Minibinder mutations against a Vibrio outer membrane protein

The target was an outer membrane protein beta-barrel domain-containing protein from Vibrio.

Target sequence: MKNLNRTAFAWLAMILPCTAFSAGFENSAFIVKGGTSSFNDTDTKDAFSGSAVGIELFNLQQAPIFSAILGGGYLSHTRQDASKGEDALKIADTSLGFALGIGFTENVSVYGKLGLSYLETDIKNYRSADLGHKVYGLGLNSGVGIMYHLGQLSLGAEFIRNDIAQNNSSSVDYLNGTYSNWYITAGYAF

Starting binder sequence: EHPMTKEELKALYDRTVAKAKELEKQGPEGRFEAFFEKSQLFFEIVKYLDDTGNWLDLFDIFGL

Here is the predicted structure of the unmutated complex.
Amino acid sequence: MKNLNRTAFAWLAMILPCTAFSAGFENSAFIVKGGTSSFNDTDTKDAFSGSAVGIELFNLQQAPIFSAILGGGYLSHTRQDASKGEDALKIADTSLGFALGIGFTENVSVYGKLGLSYLETDIKNYRSADLGHKVYGLGLNSGVGIMYHLGQLSLGAEFIRNDIAQNNSSSVDYLNGTYSNWYITAGYAF
Amino acid sequence: EHPMTKEELKALYDRTVAKAKELEKQGPEGRFEAFFEKSQLFFEIVKYLDDTGNWLDLFDIFGL
Repeated sequence: MKNLNRTAFAWLAMILPCTAFSAGFENSAFIVKGGTSSFNDTDTKDAFSGSAVGIELFNLQQAPIFSAILGGGYLSHTRQDASKGEDALKIADTSLGFALGIGFTENVSVYGKLGLSYLETDIKNYRSADLGHKVYGLGLNSGVGIMYHLGQLSLGAEFIRNDIAQNNSSSVDYLNGTYSNWYITAGYAF
Repeated sequence: EHPMTKEELKALYDRTVAKAKELEKQGPEGRFEAFFEKSQLFFEIVKYLDDTGNWLDLFDIFGL
């Protein structure tokens, strides 16, 4: 069959429109996300569970010379509520990092994230009539996710892990461990 | 200081998007400046949500 060049041309023709409509975002997306929160304390072995919400500025764009490769970065702010019995944690996480991904078809992106978090955790309620205790620190933020793109809108799911170390400079209180989130995400590209 | 109103934050969003579009046409330095403008907007949105708790207002701000 003399169609080998036709097959190559068909592949090239399919790639050309895909570069115009490839997965990812043309610029940036504003993401709203919500889901679960789970924290495992390294020191006490306590496990906390609850919910999380957040917003994110997320850039995931096609690489100039690799049509299926996506690259970018993220800036996130999330609020976590996690509890174990009467003990409660309110975690504020601001994260900044990089993302790499792969586009499948013109509508699907799969990606990984790696970055750093600045964390503030407020421990309050049920333990005192007074204010809670605050701890501060850093975390190694990482994750994976998938997004389905419909024009400027997107919907997806994301798993985030954060390995954290927090303390209070005026006390010996520590909050070290791993928190993680399963998110549903909704995005708007702009 | 006091928090922005929803209307003020919407105006900031509109200005930021317009400014970022123009900056992004200017090459790599412009794209960095656009990201910086968008990150400033991001933190104003965080502050607004911390102060008001009105998450549904984001639909109005983004024109959704």

All structures and outcomes here were computed with a structural model, and are plausible but untested by experiment.

The first mutant put serine in place of the binder's Asp50, which formed a salt bridge with target Arg79, and phenylalanine in place of Leu58, which grazed target Val32. The starting design, as reference, was predicted to bind far better. Ser50 kept a hydrogen bond to Arg79 and Phe58 met target Phe30, Val32 and Ile55, but the binder shifted. Either the lost charge pairing or the added bulk may have been responsible.

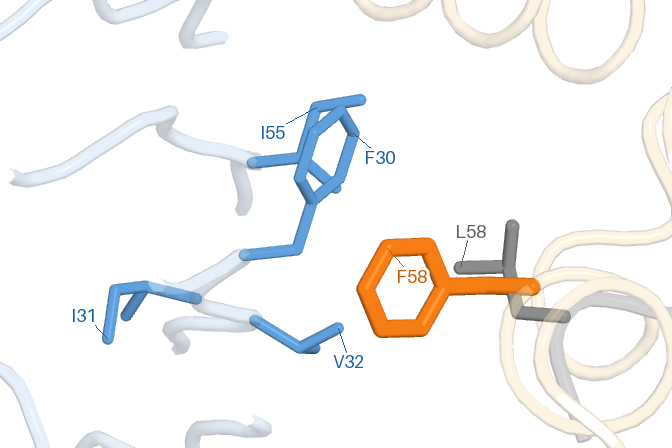
Phenylalanine (orange) in place of Leu58 (gray, overlaid on the new pose), with target Phe30, Ile31, Val32 and Ile55 in blue. The close-ups each come from a single predicted structure, whose polar contacts are dashed; the description keeps to bonds found in a majority of the models.

Next came serine in place of the binder's Leu49, which rested on target Ile55. Predicted binding improved, and this mutant became the reference. Ser49 made no lasting contact, but the binder moved, bringing its Tyr13, Lys21 and Trp55 against target Phe30, Phe190 and Arg79, respectively. The smaller side chain may have allowed a better seating.

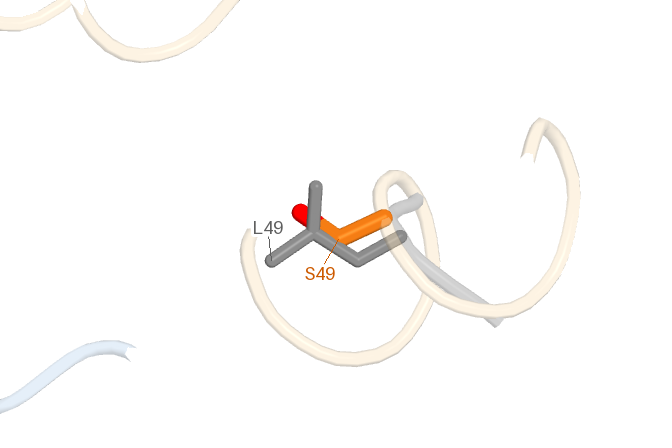
Serine in place of Leu49, with the old binder overlaid and no target residue near enough to draw.

Phenylalanine in place of the binder's Lys38 was paired with tyrosine in place of Ser39. The lysine had hydrogen-bonded to target Ser28 and lain against Leu57 and Phe190, while the serine brushed target Leu57 and Leu75. Modelled binding deteriorated. Both rings found hydrophobic partners, but the pose changed and the lysine's hydrogen bond disappeared, possibly a poor trade.

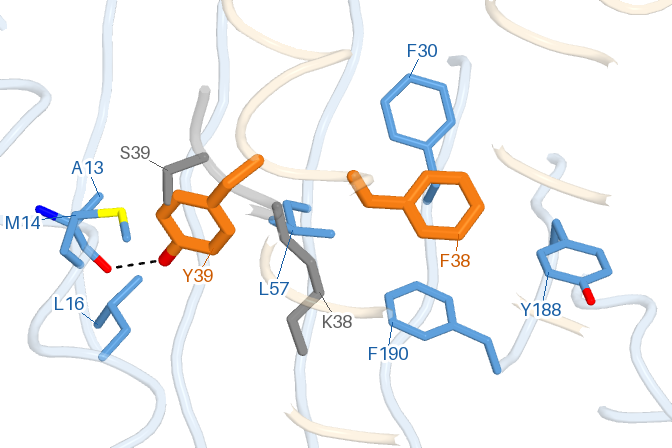
Phenylalanine in place of Lys38 and tyrosine in place of Ser39, near target Met14, Phe30, Leu57, Tyr188 and Phe190.

Another mutant had aspartate in place of the binder's Tyr13, which touched target Phe30, and tryptophan in place of Phe42. That phenylalanine, on the second helix, sat among target Phe30, Ile55, Glu56, Leu75, Ser76 and His77. The result was a much weaker predicted binder. Asp13 scarcely reached the target, and Trp42 left Ile55 as the pose shifted, despite hydrogen-bonding to the Leu75 backbone. The larger ring may have fitted badly, though losing Tyr13 could also account for the drop.

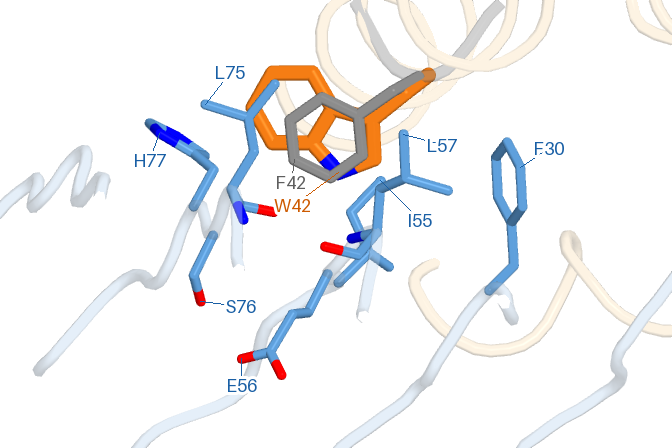
Tryptophan in place of Phe42, with target Phe30, Ile55, Leu57, Leu75 and His77.

Tyrosine in place of the binder's Glu24, which skimmed target Phe25 and Glu26, came with isoleucine in place of Phe35, which contacted target Ala13 and Phe25. This mutant was predicted to outbind the reference and replaced it. Tyr24 lay against target Asn27 and Phe190 and hydrogen-bonded to the latter's backbone, while Ile35 met target Phe9. Binder Tyr13 and Ala20 also gathered at Phe190. Enclosing that terminal residue plausibly helped, although neither mutation was tried alone.

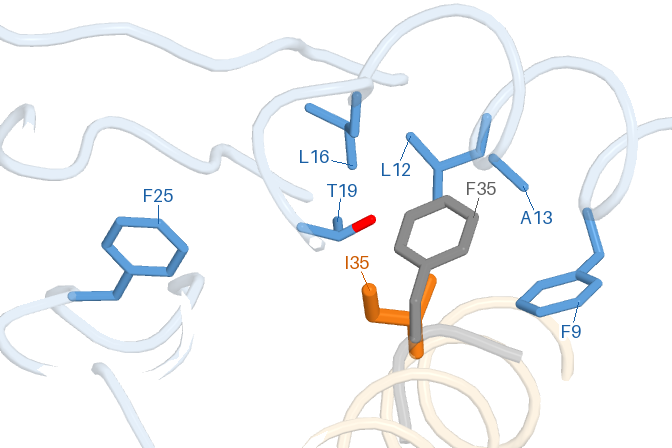
Isoleucine in place of Phe35, with target Phe9, Ala13, Leu16 and Phe25.

Tyrosine in place of the binder's Phe42, beside target Phe30 and Leu75, was combined with glutamine in place of Leu58, which now lay on target Val32 and Ile55. The model favored the reference by a wide margin. It could not place the mutant reliably, so contacts offered no explanation, but both mutations added polar groups to largely hydrophobic sites.

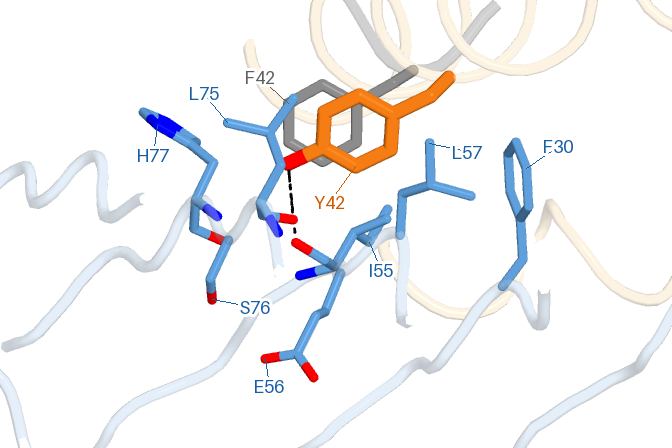
Tyrosine in place of Phe42, with target Phe30, Ile55, Leu75 and His77.

The binder then received leucine in place of Ile35, the partner of target Phe9, and leucine in place of Phe42, which spanned the strands bearing target Phe30, Ile55 and Leu75. Predicted binding weakened. Leu35 turned to target Leu57, and Leu42 kept much of the ring's packing but fell short of Ser76 and His77. Leucine probably suited the site's chemistry without filling it, though position 35 may have contributed.

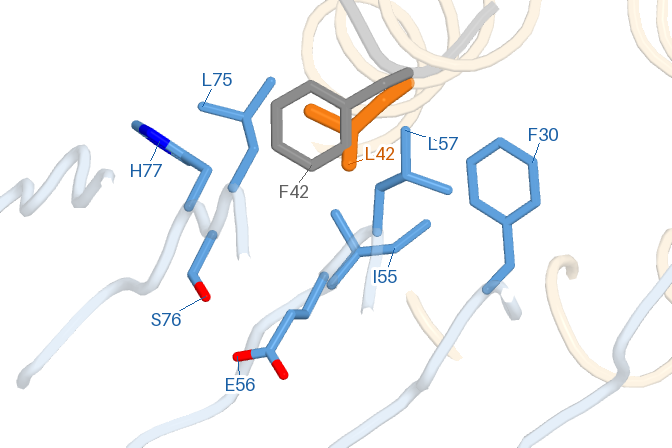
Leucine in place of Phe42, with target Phe30, Ile55, Leu75, Ser76 and His77.

Glutamate in place of the binder's Tyr24, which held target Asn27 and Phe190, accompanied lysine in place of Leu64, the terminal residue lying over target Ala186 and Gly187. Computed binding fell sharply. Neither new side chain kept a steady contact, and the binder shifted, drawing its Tyr13 and Ala20 off Phe190. Charged groups, which favor water, were probably poor substitutes at these packing sites.

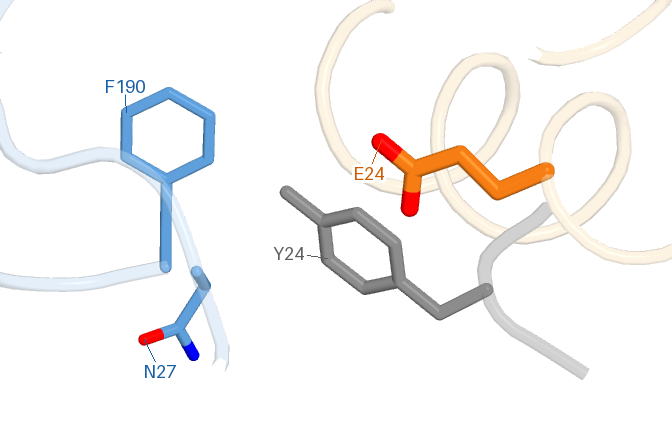
Glutamate in place of Tyr24, with target Asn27 and Phe190.

Arginine in place of the binder's Val46, which touched target His77, was tried with threonine in place of Leu64, the contact for target Ala186 and Gly187. This was expected to be a far weaker binder. Arg46 stayed on His77, but binder Asp50 stopped packing there and Thr64 lost its hold on the target. Crowding near the histidine and a less hydrophobic terminus were both possible causes.

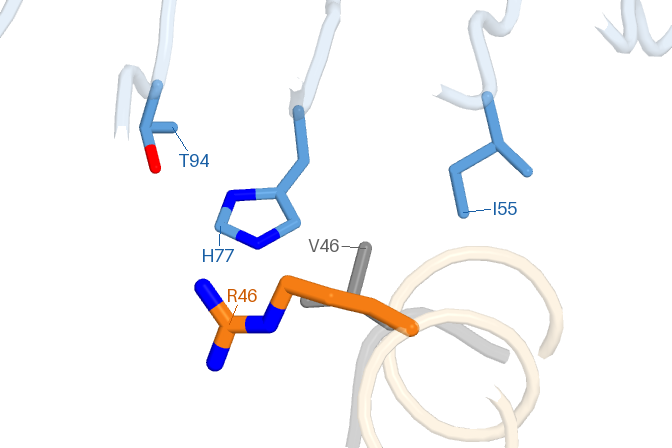
Arginine in place of Val46, with target Ile55, His77 and Thr94.

Histidine in place of the binder's Tyr24, beside target Asn27 and Phe190, went in with glutamate in place of Leu58, beside target Val32 and Ile55. In the model this mutant badly underperformed the reference, and no dependable pose emerged. Burying a carboxylate against hydrocarbon is generally costly, and histidine lacks tyrosine's reach, but their effects could not be separated.

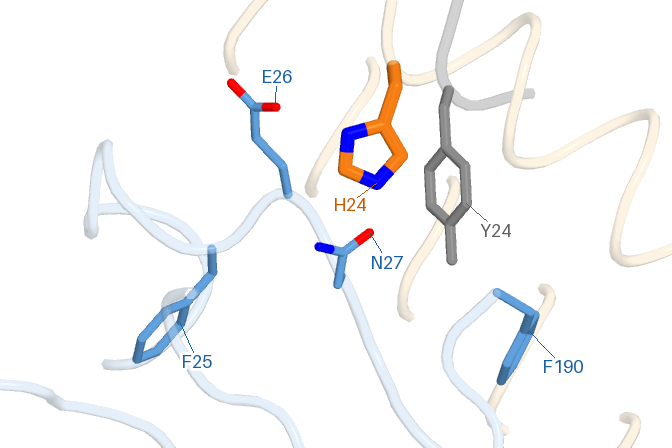
Histidine in place of Tyr24, with target Phe25, Glu26, Asn27 and Phe190.

The following mutant carried alanine in place of the binder's Phe36, which leaned on target Arg6, and leucine in place of Phe62, which covered target Phe30, Val32 and Ile55. It was predicted to outperform the reference and was carried forward. Ala36 made no steady contact and Leu62 only light ones. However, binder Leu64 gained target Val32, and binder Lys38 hydrogen-bonded to the backbone of target Phe190. Removing bulk may have let these residues settle closer.

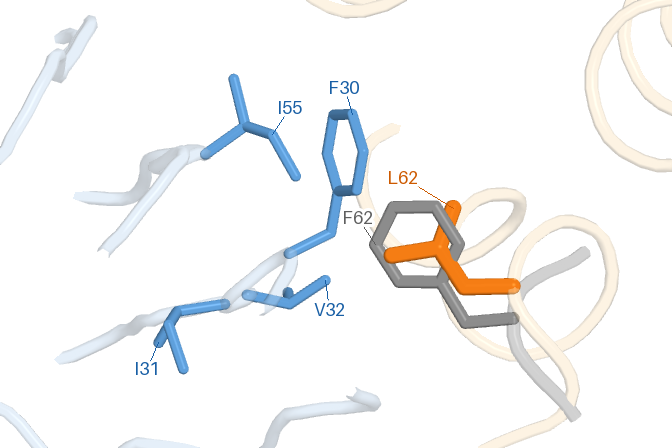
Leucine in place of Phe62, with target Phe30, Ile31, Val32 and Ile55.

Arginine in place of the binder's Glu33, which had no regular target partner, was joined by alanine in place of Leu64, now nestled against target Val32, Ala186, Gly187 and Tyr188. Predicted binding weakened greatly. Neither replacement engaged the target. Since position 33 made no contact either way, the vacated hydrophobic patch was the likelier cause.

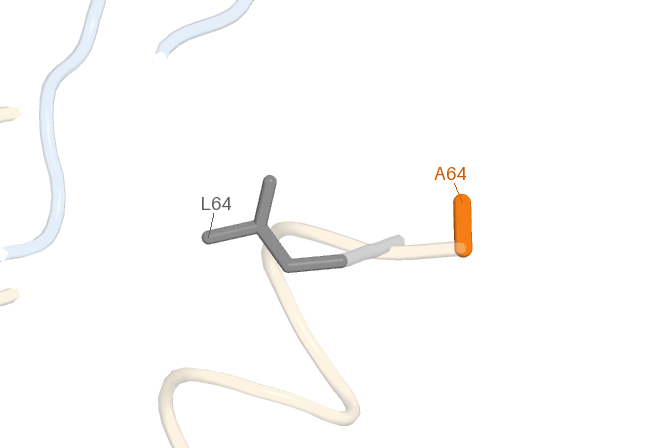
Alanine in place of Leu64, with the old binder overlaid and no target residue close enough to show.

Valine in place of the binder's Ile45, which contacted target Phe30 and Ile55, was paired with glutamate in place of Leu58, on target Val32 and Ile55. Modelled binding deteriorated steeply. Both new residues still reached Ile55, but Val45 lost Phe30 and Glu58 lost Val32. Thinner packing and a charge on a nonpolar surface probably both counted.

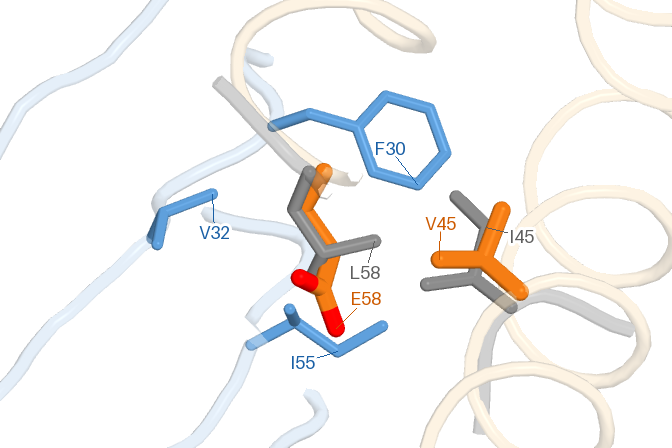
Glutamate in place of Leu58 and valine in place of Ile45, with target Phe30, Val32 and Ile55.

Glutamate in place of the binder's Phe42 was tried alone, removing the ring that lay among target Phe30, Ile55, Glu56, Leu75, Ser76 and His77. The mutant was a far poorer binder in the prediction, and its position on the target was uncertain. This single mutation suggested that the site needed a nonpolar occupant, consistent with the earlier substitutions there.

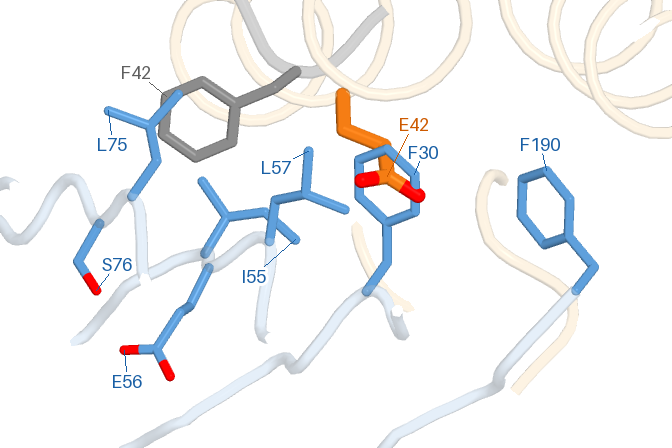
Glutamate in place of Phe42, overlaid on the reference pose, with target Phe30, Ile55, Glu56 and Leu75.

Leucine in place of the binder's Phe32, which had no stable contact, came with phenylalanine in place of Asp50, which hydrogen-bonded to target His77 and paired with Arg79. The mutant was predicted to fall well behind the reference. Leu32 met target Trp11 and Phe50 lay on target Val53, His77 and Arg79, but the binder shifted and its Thr16 and Ala20 left target Phe190. As with serine at position 50, the missing salt bridge was a plausible cause.

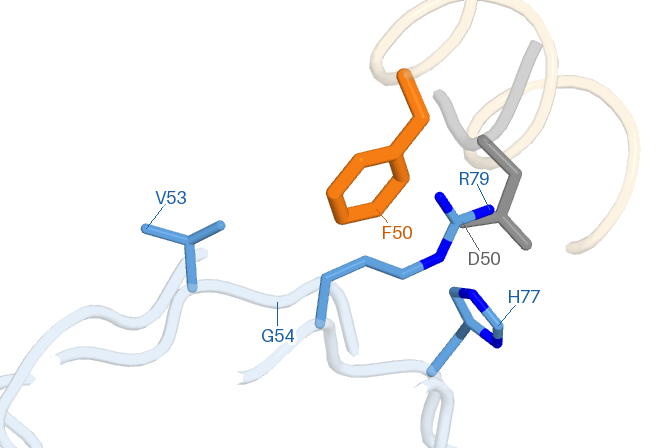
Phenylalanine in place of Asp50, with target Val53, Gly54, His77 and Arg79.

Leucine in place of the binder's Val46, which rested on target His77, was also tried alone. The model gave the reference a large advantage. Leu46 still touched His77, but binder Asp50 lost its hydrogen bond to that residue and binder Thr16 left target Phe190. Like arginine, the longer side chain may have disturbed the fit around the histidine.

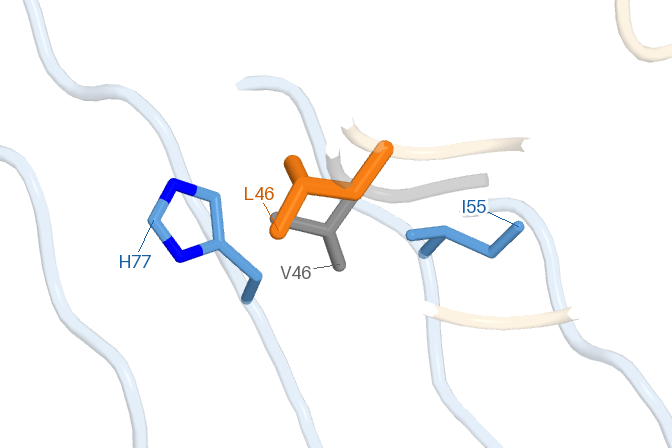
Leucine in place of Val46, with target Ile55 and His77.

The best design overall carried tyrosine in place of Glu24, isoleucine in place of Phe35, alanine in place of Phe36, serine in place of Leu49 and leucine in place of Phe62. It was predicted to bind far better than the starting design, with a confidently modelled interface.

Final binder sequence: EHPMTKEELKALYDRTVAKAKELYKQGPEGRFEAIAEKSQLFFEIVKYSDDTGNWLDLFDILGL

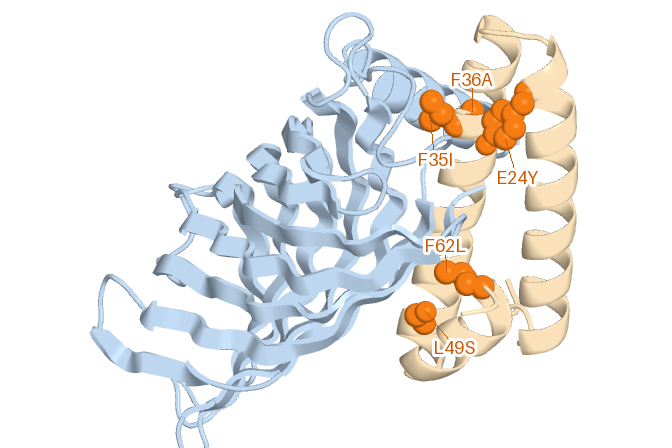
The final complex, with the target pale blue, the binder pale orange and the mutated side chains as orange spheres.

The predictions favored hydrophobic coverage of the target's strands, with polar anchors at the edges. On the binder, that meant phenylalanine at 42 among target Phe30, Ile55 and Leu75, isoleucine at 45 beside it, and leucines at 58 and 64 around target Val32. A compact valine at 46 and aspartate at 50 suited target His77 and Arg79. Binder Tyr24 and Lys38 supplied both packing and hydrogen bonds at target Phe190.

The model disfavored polar or charged replacements at 42, 58 and 64, alanine at 64, longer side chains at 46 and loss of the acid at 50, although most of that evidence came from paired mutations. More contact was not always preferred, since the best design had smaller residues at 36, 49 and 62.